# Nanobody edits against the co-regulatory protein PtrA

The target is the co-regulatory protein PtrA N-terminal domain-containing protein from an unclassified Pseudomonas.

Target sequence: MNHFKSVLLAGAMLLSSTVYAEGGGDRTFAHIEELMRMQQASAMMLTDIEKMPKKDQAPMVGEHMKMLGDVMDQLSKATPDTAMSDKDKMVWMQKHQAIVADVLSQMRREHAMMFSLSHNLN

Starting nanobody, numbered sequentially along the chain: QVQLQESGGGLVQPGGSLRLSCAASGSSVRYRTMGWYRQAPGKQRELVAAITYNGSTNYADSVKGRFTISRDNAKNTVYLQMNSLKPEDTAVYYCTAGYGEDSPDYWGQGTQVTVSS

All structures and binding outcomes here are computed predictions, not measurements.

## Round 1: positions 30 and 31

On this prediction, changing the nanobody's arginine 30 to histidine and tyrosine 31 to phenylalanine would make binding weaker. The starting design remains the parent, meaning the best design so far.

In the parent's CDR1 loop, Arg30 forms a salt bridge with target Asp48, while Tyr31 hydrogen-bonds to it and lies against target Met44, Met45 and Met67. The variant cannot be placed reliably. Histidine is mostly uncharged and phenylalanine lacks the hydroxyl, so both links to the acid probably suffer.

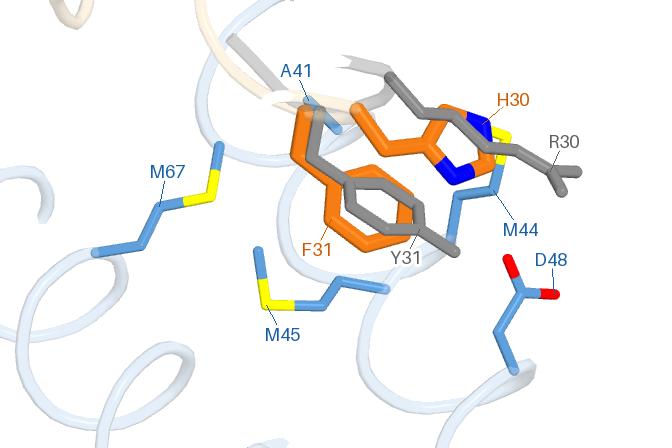
Tyrosine 31 to phenylalanine and arginine 30 to histidine, overlaid on the parent's pose near target Met44 and Asp48, with old side chains gray, new ones orange and target residues blue. Dashes in these pictures mark polar contacts in a single prediction; the discussion ignores those that don't recur across predictions.

## Round 2: positions 58, 103 and 104

Given asparagine 58 to serine, serine 103 to tyrosine and proline 104 to threonine, the model would expect diminished binding. The parent is kept.

None of the original residues touches the target consistently, and the variant's placement is uncertain, so contacts do not explain the loss.

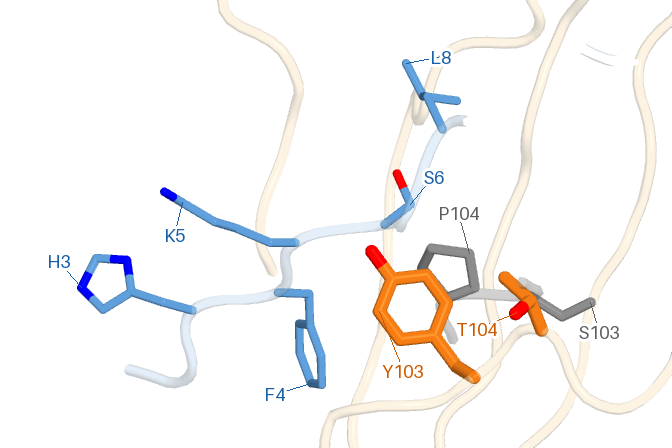
Serine 103 to tyrosine and proline 104 to threonine, with target His3, Phe4 and Lys5.

## Round 3: positions 52 and 101

Against the target, threonine 52 to serine with glutamate 101 to isoleucine makes for a better predicted binder, which becomes the parent.

In CDR3, Glu101 made a backbone hydrogen bond to target Glu34; Ile101 packs against that residue. The pose shifts, CDR2's Ser52 now grazes target Arg37, and the nanobody's Asp102 reaches target Leu15. Removing a negative charge beside Glu34 may help, though neither edit is tested alone.

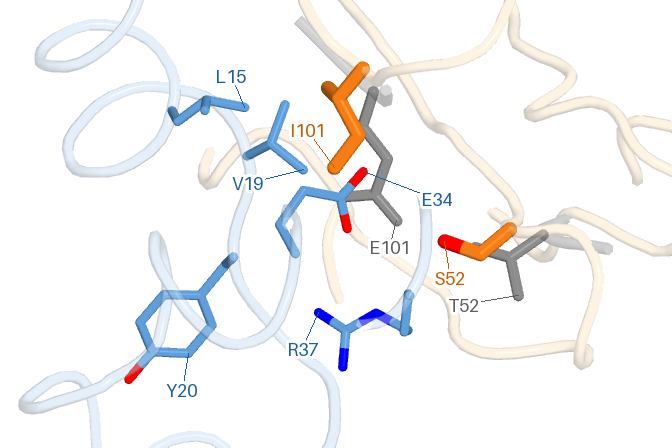
Glutamate 101 to isoleucine and threonine 52 to serine, with target Leu15, Glu34 and Arg37.

## Round 4: positions 32, 54 and 58

For the variant with arginine 32 to tyrosine, asparagine 54 to glycine and asparagine 58 to lysine, predicted affinity falls sharply. The parent stands.

The parent's Arg32 pairs with target Glu63, and Asn54 brushes target Arg37. Its Asn58 rests on target Tyr20 and hydrogen-bonds to the Ala21 backbone. No dependable pose emerges for the variant. Tyrosine cannot form the salt bridge, which may contribute.

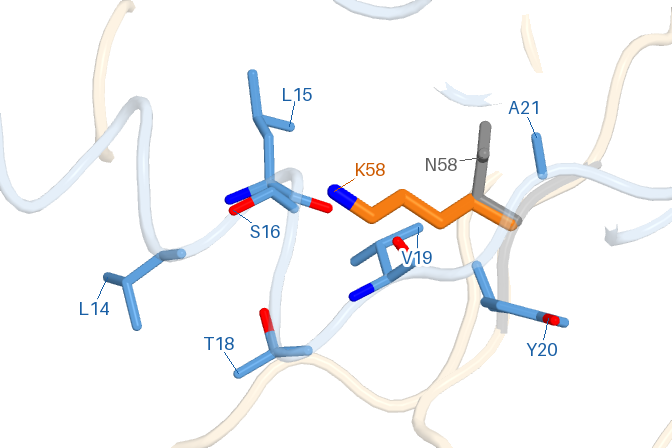
Asparagine 58 to lysine, overlaid on the parent's pose near target Tyr20 and Ala21.

## Round 5: positions 31, 58 and 101

The edits are tyrosine 31 to tryptophan, asparagine 58 to proline and isoleucine 101 to valine. Predicted affinity worsens, and all are dropped.

The nanobody binds in a different pose. Trp31 contacts target Met45, Glu63 and Met67, giving up Tyr31's contact with Met44 and hydrogen bond to Asp48. Pro58 and the smaller Val101 lose their predecessors' contacts, so any of the three could be responsible.

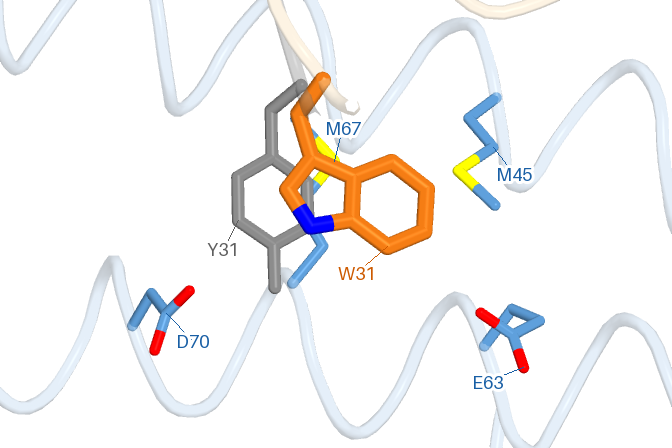
Tyrosine 31 to tryptophan, with the parent overlaid on the new pose near target Met45, Glu63 and Met67.

## Round 6: positions 99 and 106

When tyrosine 99 to leucine and tyrosine 106 to threonine are applied, binding is expected to strengthen. This variant becomes the parent.

Tyr99 hydrogen-bonded to target Glu63 and leaned on Met67. In a shifted pose, Leu99 nestles among target Met38, Met67, Asp70 and Val71, a largely nonpolar patch that plausibly suits a branched hydrocarbon. The gain comes despite losing the salt bridge from the nanobody's Arg32 to target Glu63. Position 106 has no lasting contact either way, although an indirect contribution remains possible.

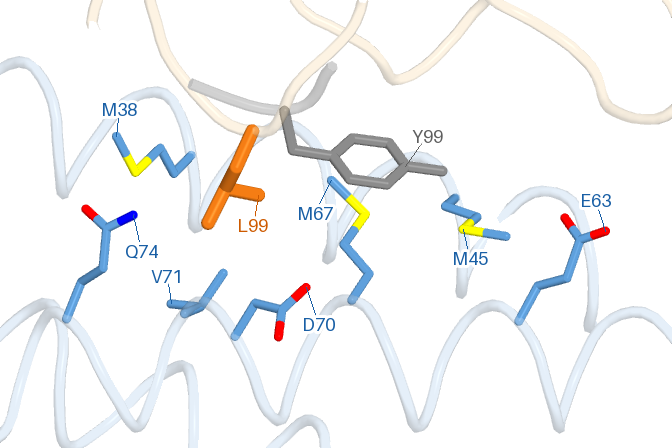
Tyrosine 99 to leucine, with target Met38, Glu63, Met67 and Val71.

## Round 7: positions 31 and 58

On this prediction, tyrosine 31 to tryptophan with asparagine 58 to serine would make binding much weaker. The parent is unchanged.

The variant has no reliable pose. Asn58 makes no stable contact in this parent, so suspicion falls on position 31. Tryptophan is bulkier than tyrosine and lacks the hydroxyl suited to target Asp48.

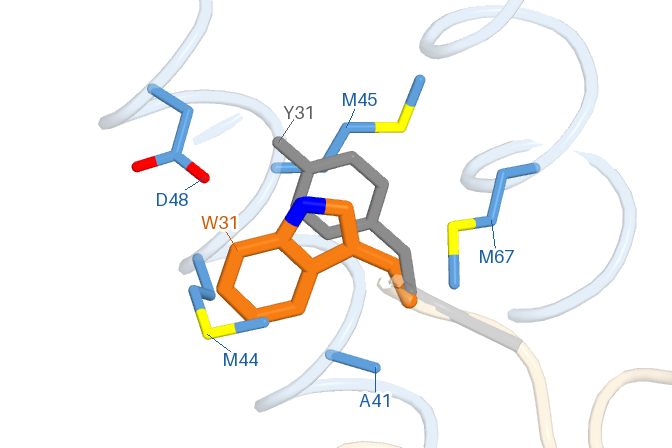
Tyrosine 31 to tryptophan, overlaid on the parent's pose near target Met44, Met45 and Asp48.

## Round 8: positions 30 and 99

Given arginine 30 to asparagine and leucine 99 to tryptophan, the model would expect reduced binding. Neither is kept.

Arg30 lay against target Met44 and paired with Asp48, whereas the short, neutral Asn30 holds no contact. The pose changes, and Trp99 leaves leucine's patch for target Met44, Met45 and Asp48. The large ring may fit the original site poorly.

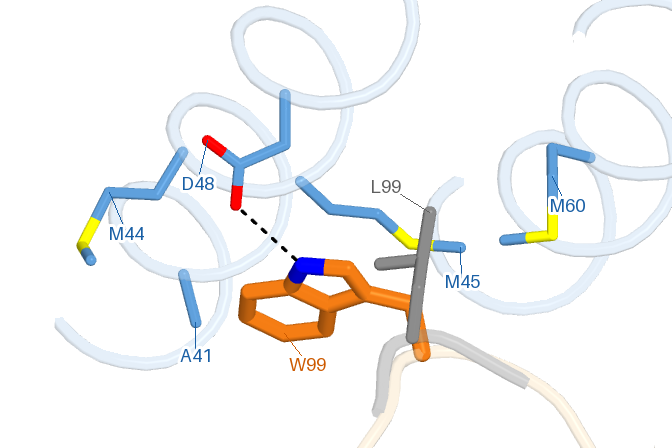
Leucine 99 to tryptophan, with the parent overlaid on the new pose near target Met44, Met45 and Asp48.

## Round 9: positions 53 and 101

Against the target, tyrosine 53 to phenylalanine with isoleucine 101 to serine makes for a far worse predicted binder. The parent stays.

Tyr53 in CDR2 lies along target Arg37, Gln40, Ala41 and Met44, hydrogen-bonding to Gln40. Ile101 meets target Glu34 through both packing and a backbone hydrogen bond. The variant's position is unresolved; the missing hydroxyl at 53 and reduced bulk at 101 could both matter.

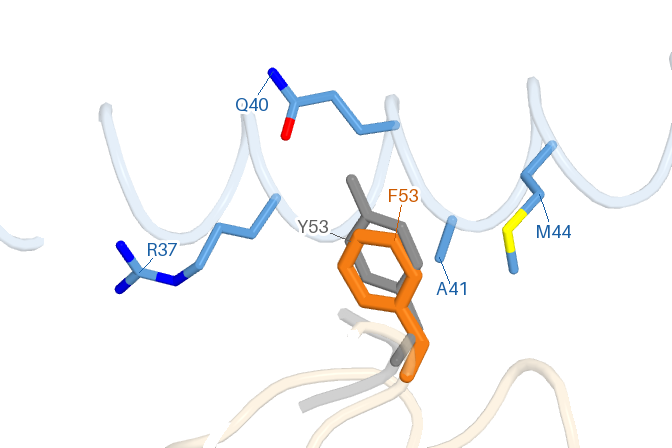
Tyrosine 53 to phenylalanine, with target Arg37, Gln40, Ala41 and Met44.

## Round 10: positions 58, 99 and 102

For the variant with asparagine 58 to lysine, leucine 99 to tyrosine and aspartate 102 to glycine, predicted affinity drops steeply. It is set aside.

No trustworthy pose results. Of the three original residues, only Leu99 consistently touches the target. Restoring tyrosine may undo its fit, and glycine could loosen CDR3.

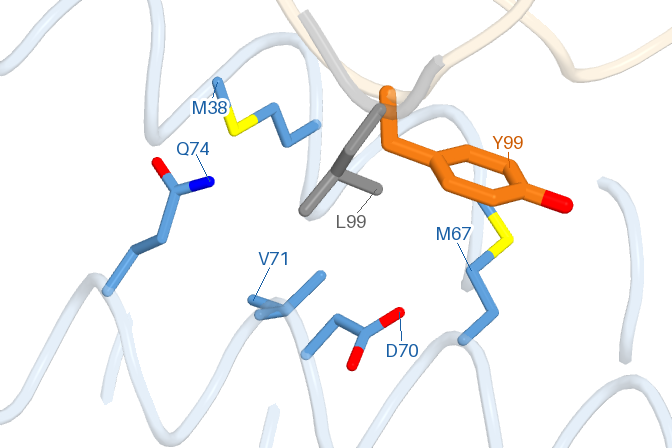
Leucine 99 to tyrosine, overlaid on the parent's pose near target Met38, Met67 and Val71.

## Round 11: positions 30 and 99

The edits are arginine 30 to glutamate and leucine 99 to tyrosine. Predicted affinity worsens greatly, and the parent is retained.

The variant cannot be positioned with confidence. Glutamate would turn the attraction to target Asp48 into repulsion. Earlier parents accommodated Tyr99, so charge reversal seems the likelier main cause.

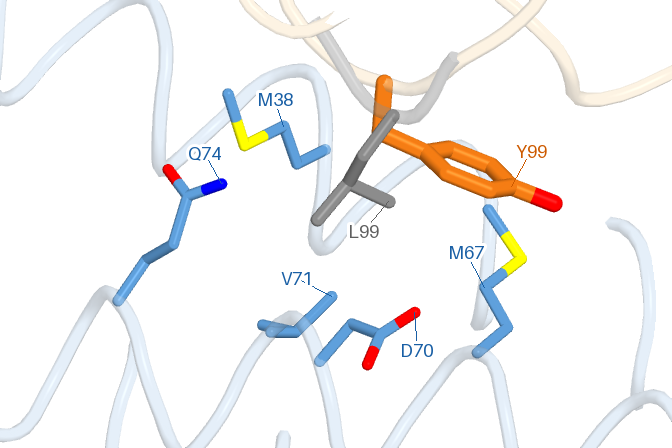
Leucine 99 to tyrosine, overlaid on the parent's pose near target Met67, Asp70 and Val71.

## Round 12: positions 28, 54 and 103

When serine 28 to threonine, asparagine 54 to aspartate and serine 103 to isoleucine are applied, binding is expected to strengthen greatly. All three carry into the new parent.

With a shift in pose, position 54 goes from no stable contact to packing and a salt bridge with target Arg37. Ser103 only skimmed target Met38 and Gln74, whereas Ile103 sits against Met38. Position 28 stays out of contact. Charge pairing and nonpolar packing are both plausible sources of the gain.

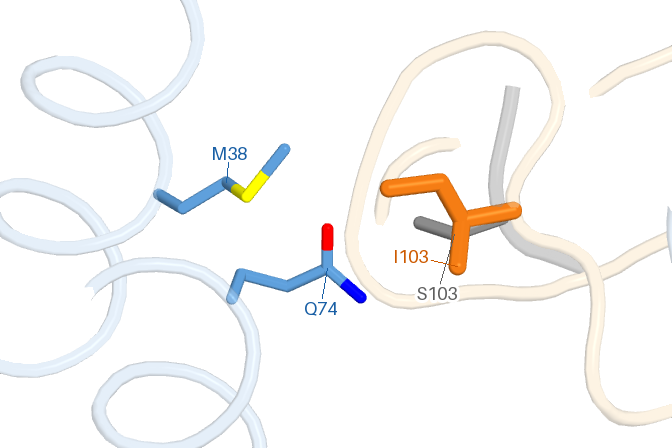
Serine 103 to isoleucine, with target Met38 and Gln74.

## Round 13: positions 102 and 103

On this prediction, aspartate 102 to glycine with isoleucine 103 to arginine would make binding far weaker. The parent stands.

In a shifted pose, Arg103 keeps isoleucine's contact with target Met38, adding hydrogen bonds to His31 and Gln74 and a salt bridge to Glu34. Position 102 remains unengaged. These contacts do not explain the loss; the cost of burying a charge, or a floppier loop, might.

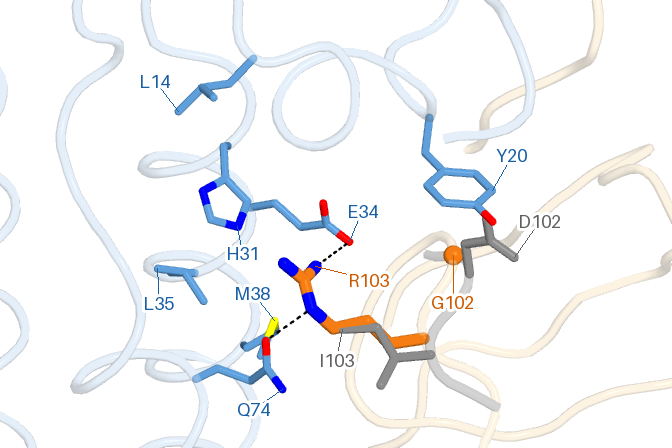
Isoleucine 103 to arginine and aspartate 102 to glycine, with target His31, Glu34, Met38 and Gln74.

## Round 14: positions 59 and 100

Given tyrosine 59 to histidine and glycine 100 to serine, the model would expect diminished binding. Both are discarded.

Position 59 has no regular target contact before or after. Ser100 presses on target Glu34 and Met38, which glycine merely grazed, but the pose shifts and neighboring Ile101 loses its packing and backbone hydrogen bond to Glu34. Even a small side chain may displace the loop here.

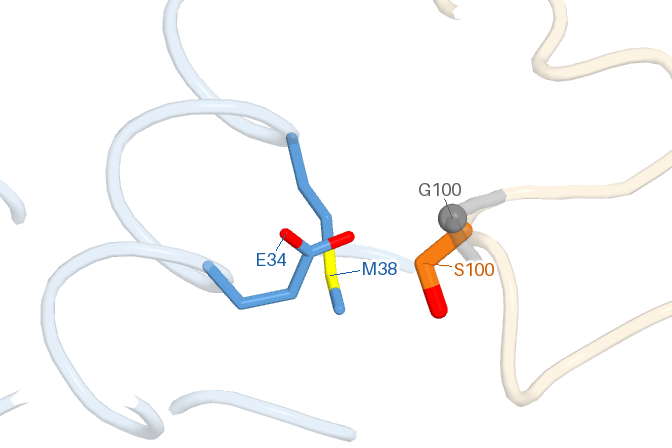
Glycine 100 to serine, with the parent overlaid on the new pose near target Glu34 and Met38.

## Round 15: positions 31, 99 and 100

Against the target, tyrosine 31 to tryptophan, leucine 99 to lysine and glycine 100 to proline make for a much worse predicted binder. The parent is kept.

No convincing pose emerges, and each edit offers a possible reason. Trp31 removes the hydroxyl near target Asp48, Lys99 brings charge to a mostly nonpolar patch, and Pro100 constrains the CDR3 backbone.

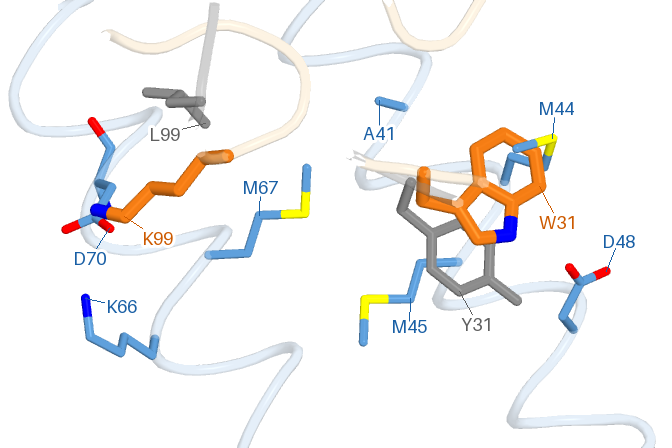
Tyrosine 31 to tryptophan and leucine 99 to lysine, overlaid on the parent's pose near target Asp48, Met67 and Asp70.

## Round 16: positions 27 and 53

For the variant with serine 27 to aspartate and tyrosine 53 to alanine, predicted affinity falls markedly. Neither edit is adopted.

Ser27 hydrogen-bonded to target Glu63, while Asp27 puts a like charge beside it. In the shifted pose, Ala53 only brushes target Ala41 and Met44, losing tyrosine's broad packing and its hydrogen bond to Gln40. Both changes probably hurt.

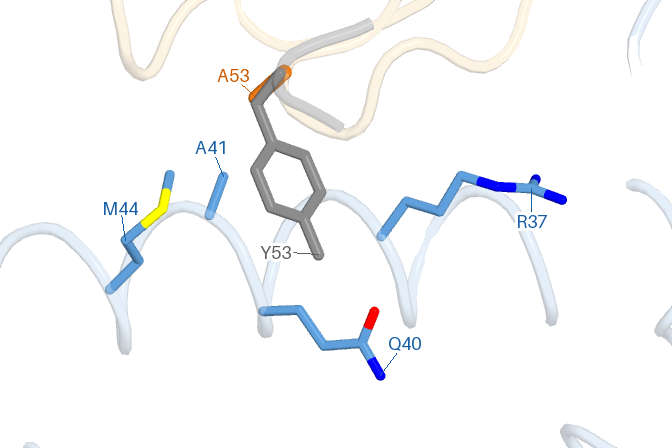
Tyrosine 53 to alanine, with target Arg37, Gln40, Ala41 and Met44.

## Round 17: positions 56 and 58

The edits are serine 56 to lysine and asparagine 58 to lysine. Predicted affinity is roughly maintained, and the parent stays.

The pose shifts. Lys56 packs against target Arg37, which serine only grazed, but brings a like charge close. Lys58 loses asparagine's contacts with target Val19 and Glu22. The effects may cancel, or these loop contacts may matter little.

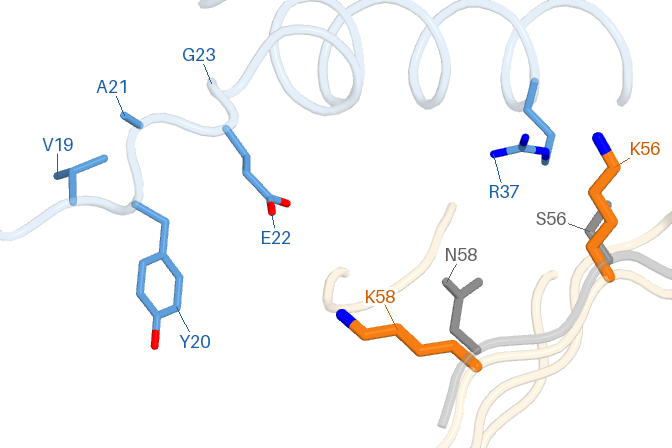
Asparagine 58 to lysine and serine 56 to lysine, with target Val19, Glu22 and Arg37.

## Round 18: positions 30, 53 and 57

When arginine 30 to asparagine, tyrosine 53 to tryptophan and threonine 57 to tyrosine are applied, binding is expected to weaken considerably. The parent is unchanged.

The variant's placement is unreliable. Asn30 cannot form a salt bridge with target Asp48, and Trp53 may not reproduce tyrosine's fit at target Gln40. Thr57 only skirted target Glu22 and Gly23, so that edit's role is unclear.

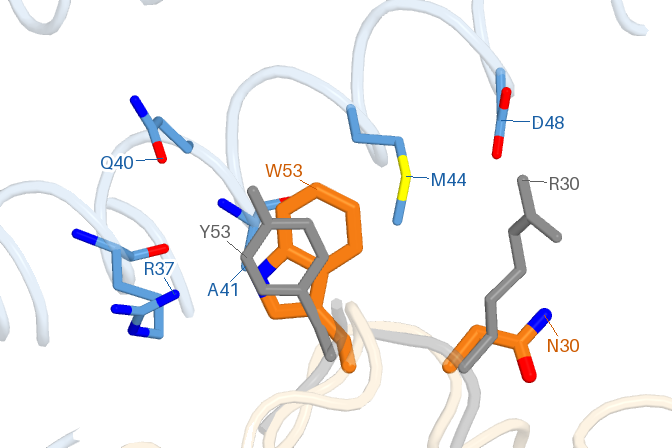
Tyrosine 53 to tryptophan and arginine 30 to asparagine, overlaid on the parent's pose near target Arg37, Gln40 and Asp48.

## Round 19: positions 54 and 103

On this prediction, aspartate 54 to glutamate with isoleucine 103 to arginine would make binding weaker. The parent is retained.

Glu54 keeps the charge but loses the salt bridge, making only slight contact with target Arg37, which suggests that side-chain length matters. Arg103 touches target Met38 and hydrogen-bonds to Gln74. The pose shifts, and the nanobody's Tyr53 loses its hydrogen bond to target Gln40.

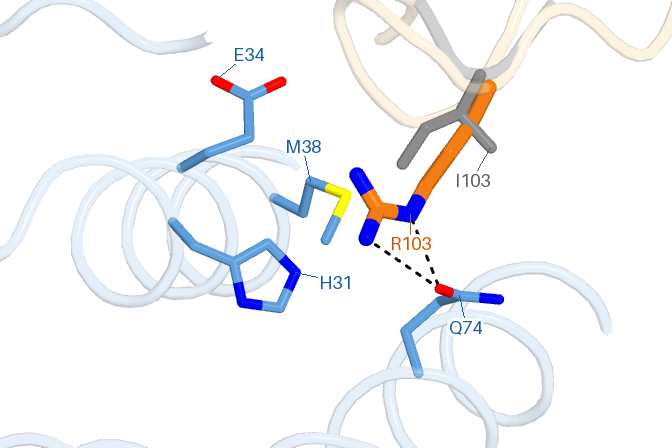
Isoleucine 103 to arginine, with target Glu34, Met38 and Gln74.

## The best design

The round 12 variant is the best overall, with a confidently modelled interface and far better predicted binding than the start. It carries Thr28, Ser52, Asp54, Leu99, Ile101, Ile103 and Thr106.

Final sequence: QVQLQESGGGLVQPGGSLRLSCAASGSTVRYRTMGWYRQAPGKQRELVAAISYDGSTNYADSVKGRFTISRDNAKNTVYLQMNSLKPEDTAVYYCTAGLGIDIPDTWGQGTQVTVSS

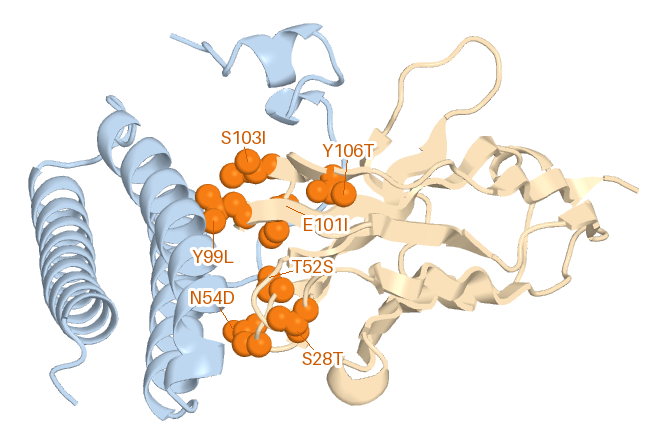
The final complex, with the target pale blue, the nanobody pale orange and side chains that differ from the start as orange spheres.

## What the predictions favor

The target offers a methionine-rich helical surface bordered by charges. Because edits always came in groups, preferences at single positions are inferences.

In CDR1, the predictions favor Arg30 and Tyr31 at target Asp48, with the tyrosine ring against Met44, Met45 and Met67. Neutral Ser27 supplies a hydrogen bond to target Glu63. In CDR2, they favor Tyr53, packing along the target helix and hydrogen-bonding to Gln40, and the short acid Asp54 opposite target Arg37.

In CDR3, they favor branched nonpolar side chains: Leu99 among target Met38, Met67 and Val71, Ile101 against Glu34, and Ile103 against Met38. Gly100 appears to leave room for that arrangement.

The predictions argue against replacing Arg30, Tyr31 or Tyr53, even with similar residues, and against placing acids beside target Asp48 or Glu63. They also disfavor large rings or lysine at nanobody position 99, smaller residues at 101 and arginine at 103, whose extra polar contacts bring no predicted gain.